Nanobody substitutions against an SRPBCC family protein from Paenibacillus

The starting design is a 114-residue nanobody that meets this SRPBCC family protein with its framework, CDR2 and CDR3. All structures here are computed, and every verdict on binding is inferred from them, not measured.

Target sequence: MNISISIDIAAPKEMVFESYIRDSYVMEWSEFVVEYKFKEEEDRECIKRGVTYTRAEEYLGRFVDIQSEIMEYEPNRRVTVKGACEDWEVWTNFQLEQHEPGVMRVTLTHTREVVALWDRISSLVTRWVLRKQLKQELTRLKAFVERRYQNSLKPPEVPEPVEQAESGED

Starting nanobody: QVQLQESGGGLVQAGGSLRLSCAASGSTIANLAAGWYRQAPGKQREFVAISIKGAAYYAGSVKGRFTISRDNAKNTVYLQMNSLEPEDTAVYYCNVRTSDGAYWGQGTQVTVSA

Structure prediction before any mutation:
Amino acid sequence: MNISISIDIAAPKEMVFESYIRDSYVMEWSEFVVEYKFKEEEDRECIKRGVTYTRAEEYLGRFVDIQSEIMEYEPNRRVTVKGACEDWEVWTNFQLEQHEPGVMRVTLTHTREVVALWDRISSLVTRWVLRKQLKQELTRLKAFVERRYQNSLKPPEVPEPVEQAESGED
Amino acid sequence: QVQLQESGGGLVQAGGSLRLSCAASGSTIANLAAGWYRQAPGKQREFVAISIKGAAYYAGSVKGRFTISRDNAKNTVYLQMNSLEPEDTAVYYCNVRTSDGAYWGQGTQVTVSA
């Protein structure tokens, strides 16, 4: 099963890529990711091909540990992660390219082997659900990155005595 | 929309205890994943604890010392922190996860002196 989704993000490529690859940012925008667990903390700061980590996710009251390995890594352009959970693997390719001046196109490709013995209708429903979830996650990334970028363009402000930390995070 | 307000932070000596509270408004959080993250100066935000439907999951560094709990009648999530160590010093953030995204509080400072 191959699912490919694209979205356009109005931000510099470095900021888009960083927001996808750094676990501290992912935990801020993702609905599902709880934490990354690295065996070596140095790997958290030095992502490259061959780095492994466990990605803990929460989904409908269940906590799932996904064993993850960086299979391809090209800074500010692409990364491929192999994730393993029980008896199956998922390969996720994140590709970043310039669409227009000031606009980056993110393409996320999700590849999983489909079990041929299952009902074809069940497979179509599974594909539709996964596609919707991936698009929602990309939409969360877009909102996060574009908000980060717009905030970086603002001059430093004098602290506001009446405004609270509940800033308008959409 | 969910709005979150943390309280209960402060200064405490090593070995002491604190209880953090996160009051939610705008929507009930009873069926939502809610939890705590923390950020020490100069470090990245890190996971502490998360609760959903009576289940709880803890970071390895706090397991056995911290307990997450809820009061659904008050729409509030708690973090009981026992046996505090100086490395627990951080701003603690409440987090609620929804299908529309993650909501965060403004944080409450916890300082543990040696």

Numbering runs sequentially along each chain, not by an antibody scheme. Framework Tyr37, Gln44, Phe47 and Trp104 cover the target's helical Ser24, Met27, Glu28 and Glu45 and strand residues Val34 and Glu35. In CDR2, Ile50, Ile52 and Tyr57 surround target Phe63. In CDR3, Arg97 hydrogen-bonds to a target loop and Ser99 to target Arg140. Each step alters the best nanobody so far, called the template, and is compared with it.

1. What does Arg97Ile do in CDR3? Result: It is predicted to be neutral, and the template stays. Arginine hydrogen-bonds to the backbone of target Ser30, Glu31 and Val33, which isoleucine's side chain cannot do. The nanobody docks differently, with Ile97 against target Trp118 and Ser122, so this does not show that isoleucine suits the original site.

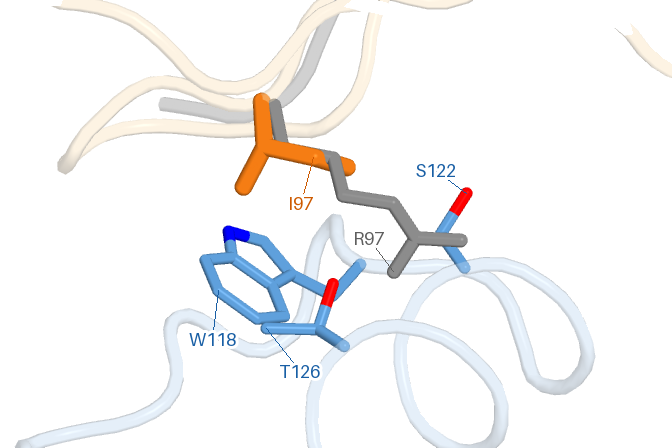
Arg97Ile near target Trp118, Ser122 and Thr126, with the old binder laid onto the new pose; in close-ups the old side chain is gray, the new one orange and target residues blue. Only one of the repeated predictions is pictured each time, with dashes for its possible hydrogen bonds; the text counts only contacts that most of the models share.

2. How does Ile52Asp fare in CDR2? Result: It brings a large predicted loss and is dropped. Isoleucine rests against target Glu58, Gly61 and Phe63, whereas the variant cannot be placed reliably. A negative charge beside Glu58 is a plausible cause.

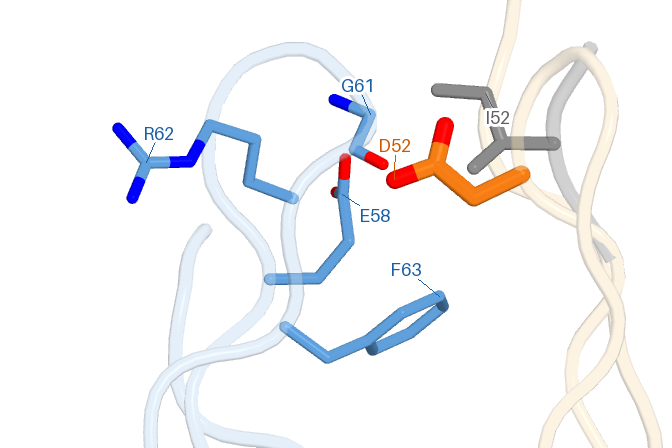
Ile52Asp laid onto the earlier pose, by target Glu58, Gly61, Arg62 and Phe63.

3. What happens when Ile50Leu and Tyr57Gly are combined in CDR2? Result: The pair is predicted to be strongly deleterious and is discarded. Both original residues touch target Val34 and Phe63, and Tyr57 also contacts Ala56 and hydrogen-bonds to Glu35 and Lys37. No dependable pose remains. Glycine removes a whole side chain, but this step cannot apportion blame.

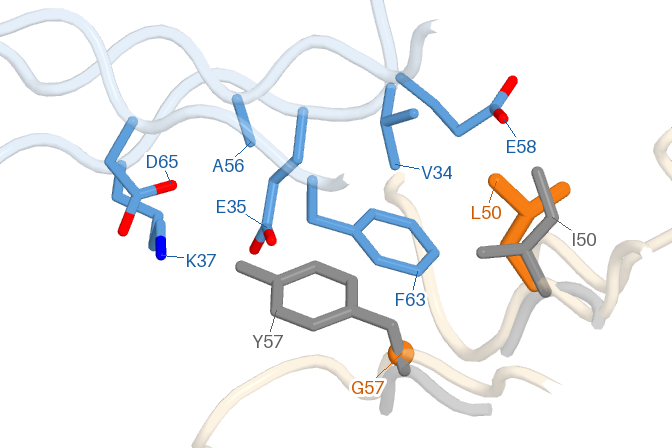
Ile50Leu and Tyr57Gly with target Val34, Glu35, Lys37, Ala56, Glu58, Phe63 and Asp65.

4. What comes of Arg97Phe? Result: A large loss is predicted, so Arg97 remains. The ring cannot replace arginine's hydrogen bonds to the target loop, and the docking becomes uncertain. Isoleucine lacks those bonds too but finds another pose; the contacts do not explain why phenylalanine does not.

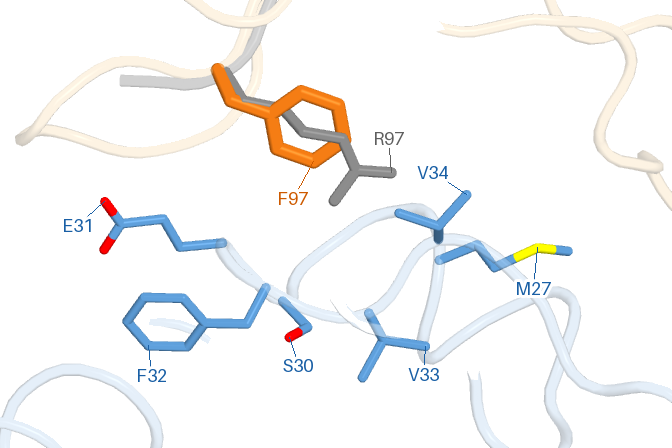
Arg97Phe laid onto the earlier pose, by target Met27 and Ser30 through Val34.

5. What is the effect of Gly101Lys in CDR3? Result: It is predicted to be strongly deleterious and is not kept. Glycine only grazes target Arg140, and the variant has no trustworthy placement. Lysine may disturb the loop's shape in this template, but so faint a contact leaves the cause open.

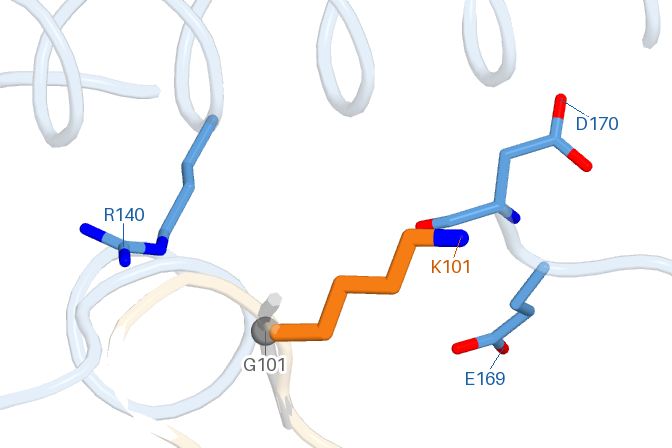
Gly101Lys laid onto the earlier pose, with target Arg140, Glu169 and Asp170.

6. And Ser99Glu, in the same loop? Result: The prediction is essentially unchanged, and serine stays. Either residue hydrogen-bonds to target Arg140 through its own backbone. The added negative charge makes no salt bridge, so the side chain seems to matter little.

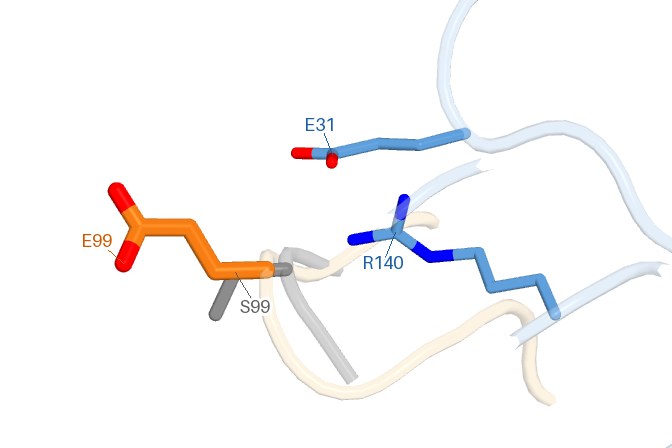
Ser99Glu beside target Glu31 and Arg140.

7. How does Ile50Ala compare with the template? Result: It gives a large predicted loss and is set aside. Isoleucine lies against target Val34 and Phe63; with alanine, no pose is convincing. A methyl group is probably too small to cover this hydrophobic patch.

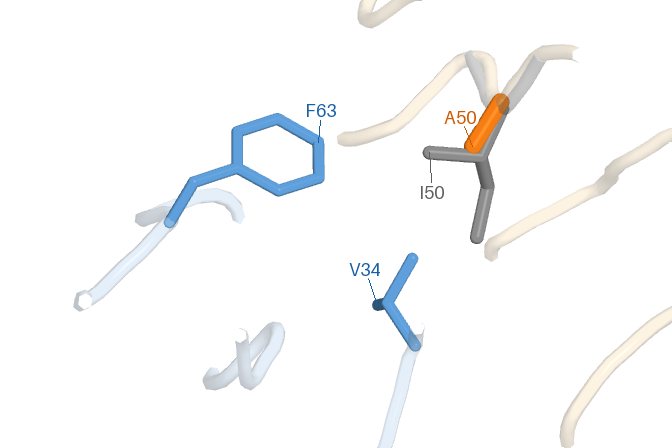
Ile50Ala laid onto the earlier pose, by target Val34 and Phe63.

8. What does Tyr57Arg do? Result: It yields a large predicted gain and becomes the template. Arginine gives up tyrosine's contacts with target Val34 and Ala56 but stays against Phe63 and forms salt bridges with Glu35 and Asp65. These apparently outweigh its nearness to the positive target Lys37, formerly a hydrogen-bond partner. Meanwhile binder Gln44 switches its hydrogen bond from target Glu45 to Ser24.

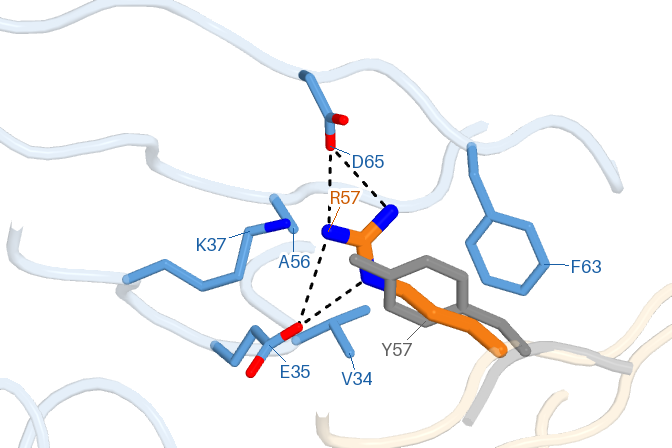
Tyr57Arg among target Val34, Glu35, Lys37, Ala56, Phe63 and Asp65.

9. What follows from Ala102Val in CDR3? Result: It is predicted to be beneficial and is carried forward. Alanine just brushes target Glu28, while valine lightly touches Glu28, Trp29, Ser30 and Glu31. Binder Arg97 gains a hydrogen bond to the backbone of target Phe32, though binder Arg45 loses a salt bridge with Glu28. The extra bulk may seat CDR3 more snugly.

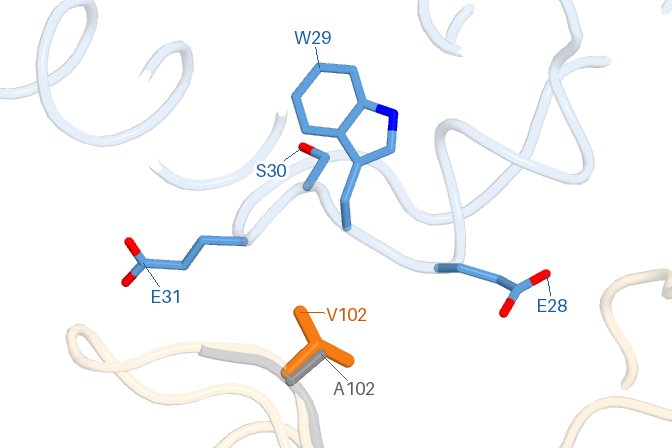
Ala102Val beside target Glu28, Trp29, Ser30 and Glu31.

10. How does Arg97His fare? Result: The outcome is a predicted loss, and the template stands. Arginine here bonds to the backbone of target Glu31, Phe32 and Val33 and touches Val34; the shorter histidine keeps only the Glu31 bond. Binder Arg45 regains its salt bridge and binder Ala33 meets target Glu58, but these seem not to compensate.

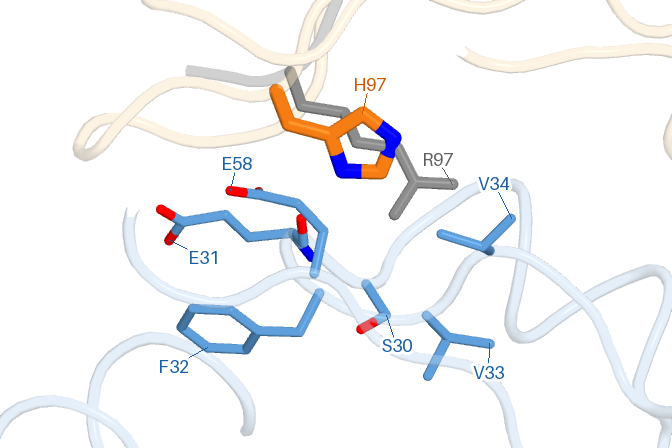
Arg97His with target Ser30 through Val34, and Glu58.

11. What do Ile52Ser and Arg97Lys do together? Result: They produce a predicted gain, and both enter the template. Where isoleucine offered only nonpolar contact, serine hydrogen-bonds to target Glu58 and the Gly61 backbone, without aspartate's charge. Lysine, long and positive like arginine, bonds to the backbone of target Ser30 and Val33 and lies along Glu31. Binder Lys53 also comes against target Leu60. Neither substitution is tested alone, so the credit cannot be divided.

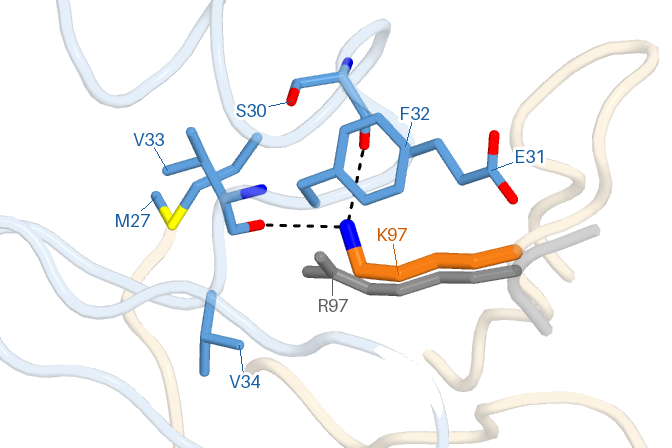
Arg97Lys with target Met27 and Ser30 through Val34.

12. What happens with Arg57Glu? Result: It is predicted to be deleterious, so arginine is retained. Glutamate still touches target Phe63, but the salt bridges with Glu35 and Asp65 vanish, and binder Gln44 loses contact with target Ser24. This acidic pair appears to favor a positive partner, despite the nearby Lys37.

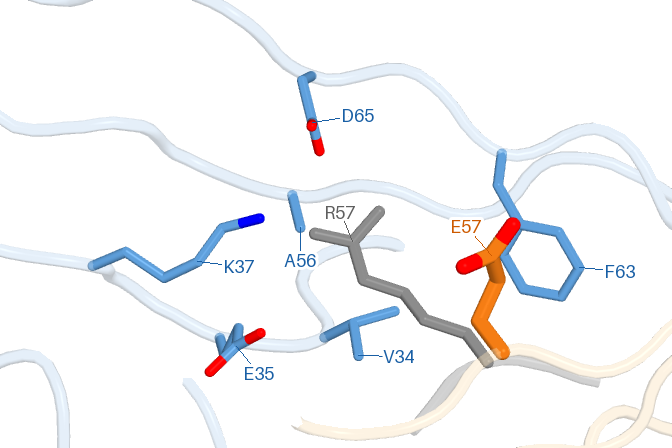
Arg57Glu among target Val34, Glu35, Lys37, Ala56, Phe63 and Asp65.

13. What about Lys53Leu in CDR2 with Ser99Pro in CDR3? Result: The pair is predicted to be neutral and is not adopted. Leucine extends lysine's contact with target Leu60 to Gly61. Proline preserves the backbone hydrogen bond to target Arg140, again suggesting that this bond needs no particular side chain.

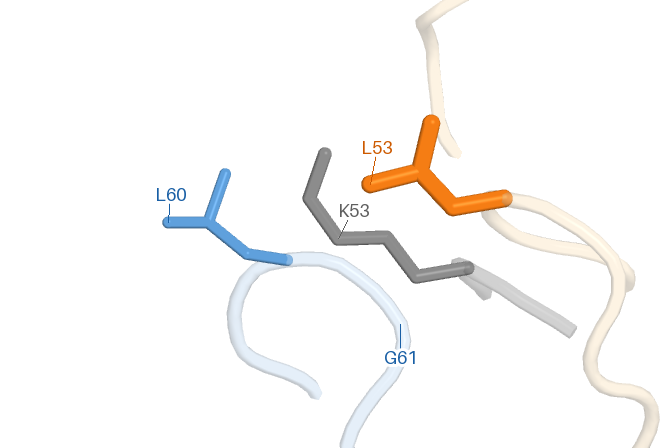
Lys53Leu beside target Leu60 and Gly61.

14. And Lys53Leu paired with Ala56Thr, also in CDR2? Result: Neither gain nor loss is predicted, and the template holds. Leucine again reaches target Leu60 and Gly61, while threonine, like alanine, only skims Phe63. Binder Ala55 newly meets Phe63, but these peripheral contacts seem to add little.

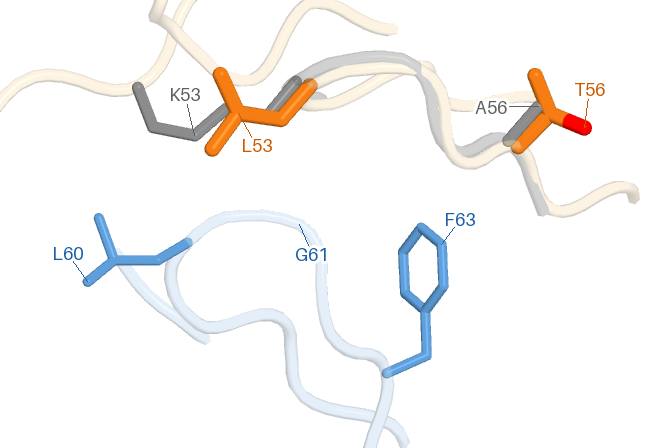
Lys53Leu and Ala56Thr with target Leu60, Gly61 and Phe63.

15. What does Lys53Asn change? Result: It is predicted to be neutral, so lysine stays. Asparagine keeps the contact with target Leu60 and adds a hydrogen bond to its backbone. Binder Gln44 picks up target Asp23 and Arg44, and binder Ala55 meets Gly61. Why these additions bring no benefit is unclear.

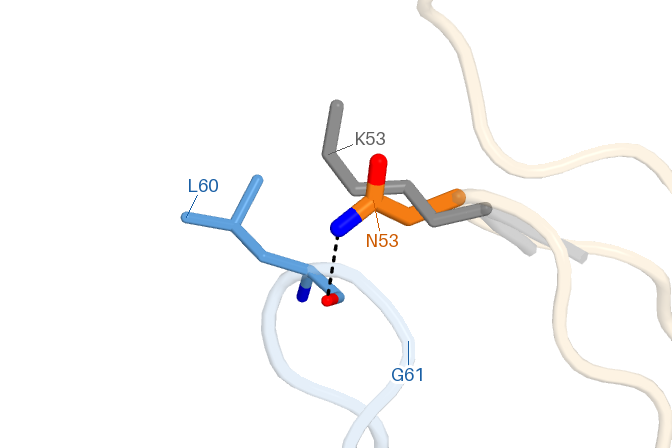
Lys53Asn beside target Leu60 and Gly61.

16. How does Gly101Arg fare? Result: The prediction hardly moves, and glycine is kept. In place of glycine's faint touch on target Arg140, arginine sits near the like-charged Arg147. Binder Ile50 gains target Glu58, while Arg57 loses its bridge to target Glu35 and Lys97 its bond to target Ser30. The contacts do not explain the contrast with lysine in step 5, which used a different template.

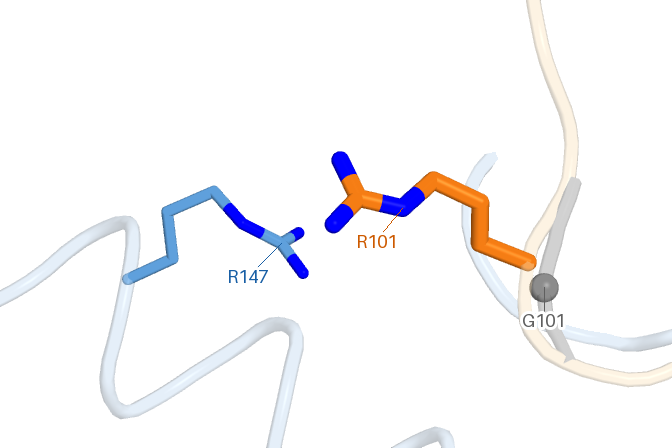
Gly101Arg near target Arg147.

17. What does Ile50Leu do alone? Result: It is predicted to be neutral and is left out. Leucine keeps isoleucine's contacts with target Val34 and Phe63 and adds Glu58, so similar hydrophobic bulk appears sufficient. This points toward Tyr57Gly as the trouble in step 3, although the template has since changed.

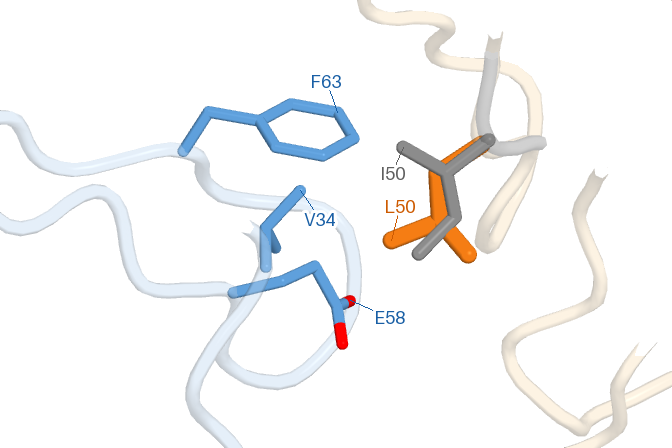
Ile50Leu against target Val34, Glu58 and Phe63.

18. What comes of Ala56Trp? Result: No appreciable change is predicted, and alanine remains. Even the large indole only grazes target Phe63, as alanine does, while binder Ala55 moves against that residue. Position 56 probably faces mostly away from the target.

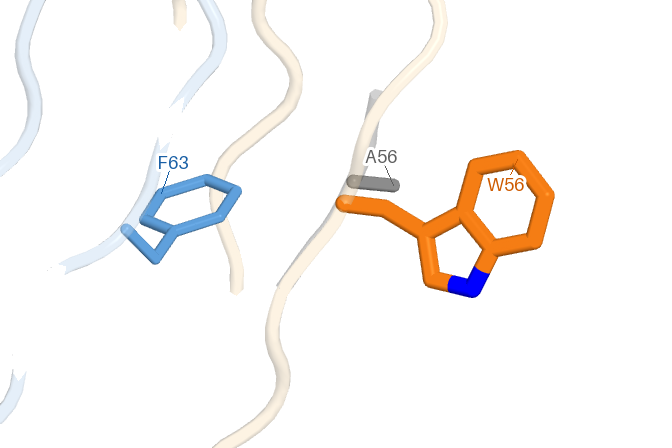
Ala56Trp near target Phe63.

The best design is the template from step 11, carrying Ile52Ser, Tyr57Arg, Arg97Lys and Ala102Val. It has a confidently modelled interface and a large predicted gain over the start.

Final nanobody: QVQLQESGGGLVQAGGSLRLSCAASGSTIANLAAGWYRQAPGKQREFVAISSKGAARYAGSVKGRFTISRDNAKNTVYLQMNSLEPEDTAVYYCNVKTSDGVYWGQGTQVTVSA

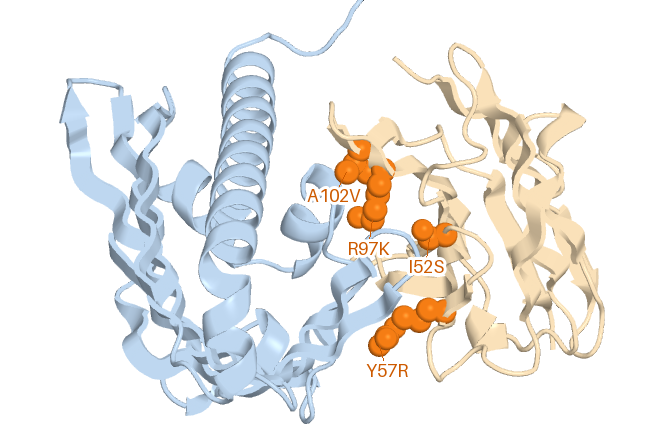
The whole final complex, with the target pale blue, the binder pale orange and side chains that differ from the start as orange spheres.

For this target, the predictions favor arginine at binder position 57, bridging target Glu35 and Asp65, and isoleucine or leucine at 50, covering target Val34 and Phe63. They favor a long, positive hydrogen-bond donor at 97 for the backbone of the target's Ser30 to Val33 loop, with Lys97 and the small, polar Ser52 supported as a pair. Valine suits 102, beside target Glu28 and Trp29. Framework Tyr37, Gln44, Phe47 and Trp104 remain in the interface but are never varied, while 53, 56 and 99 tolerate the residues tried.

The predictions argue against acidic residues at 52 and 57, alanine at 50, phenylalanine or histidine at 97, and probably glycine at 57. Positive residues at 101 bring no predicted benefit and, in one template, a large loss.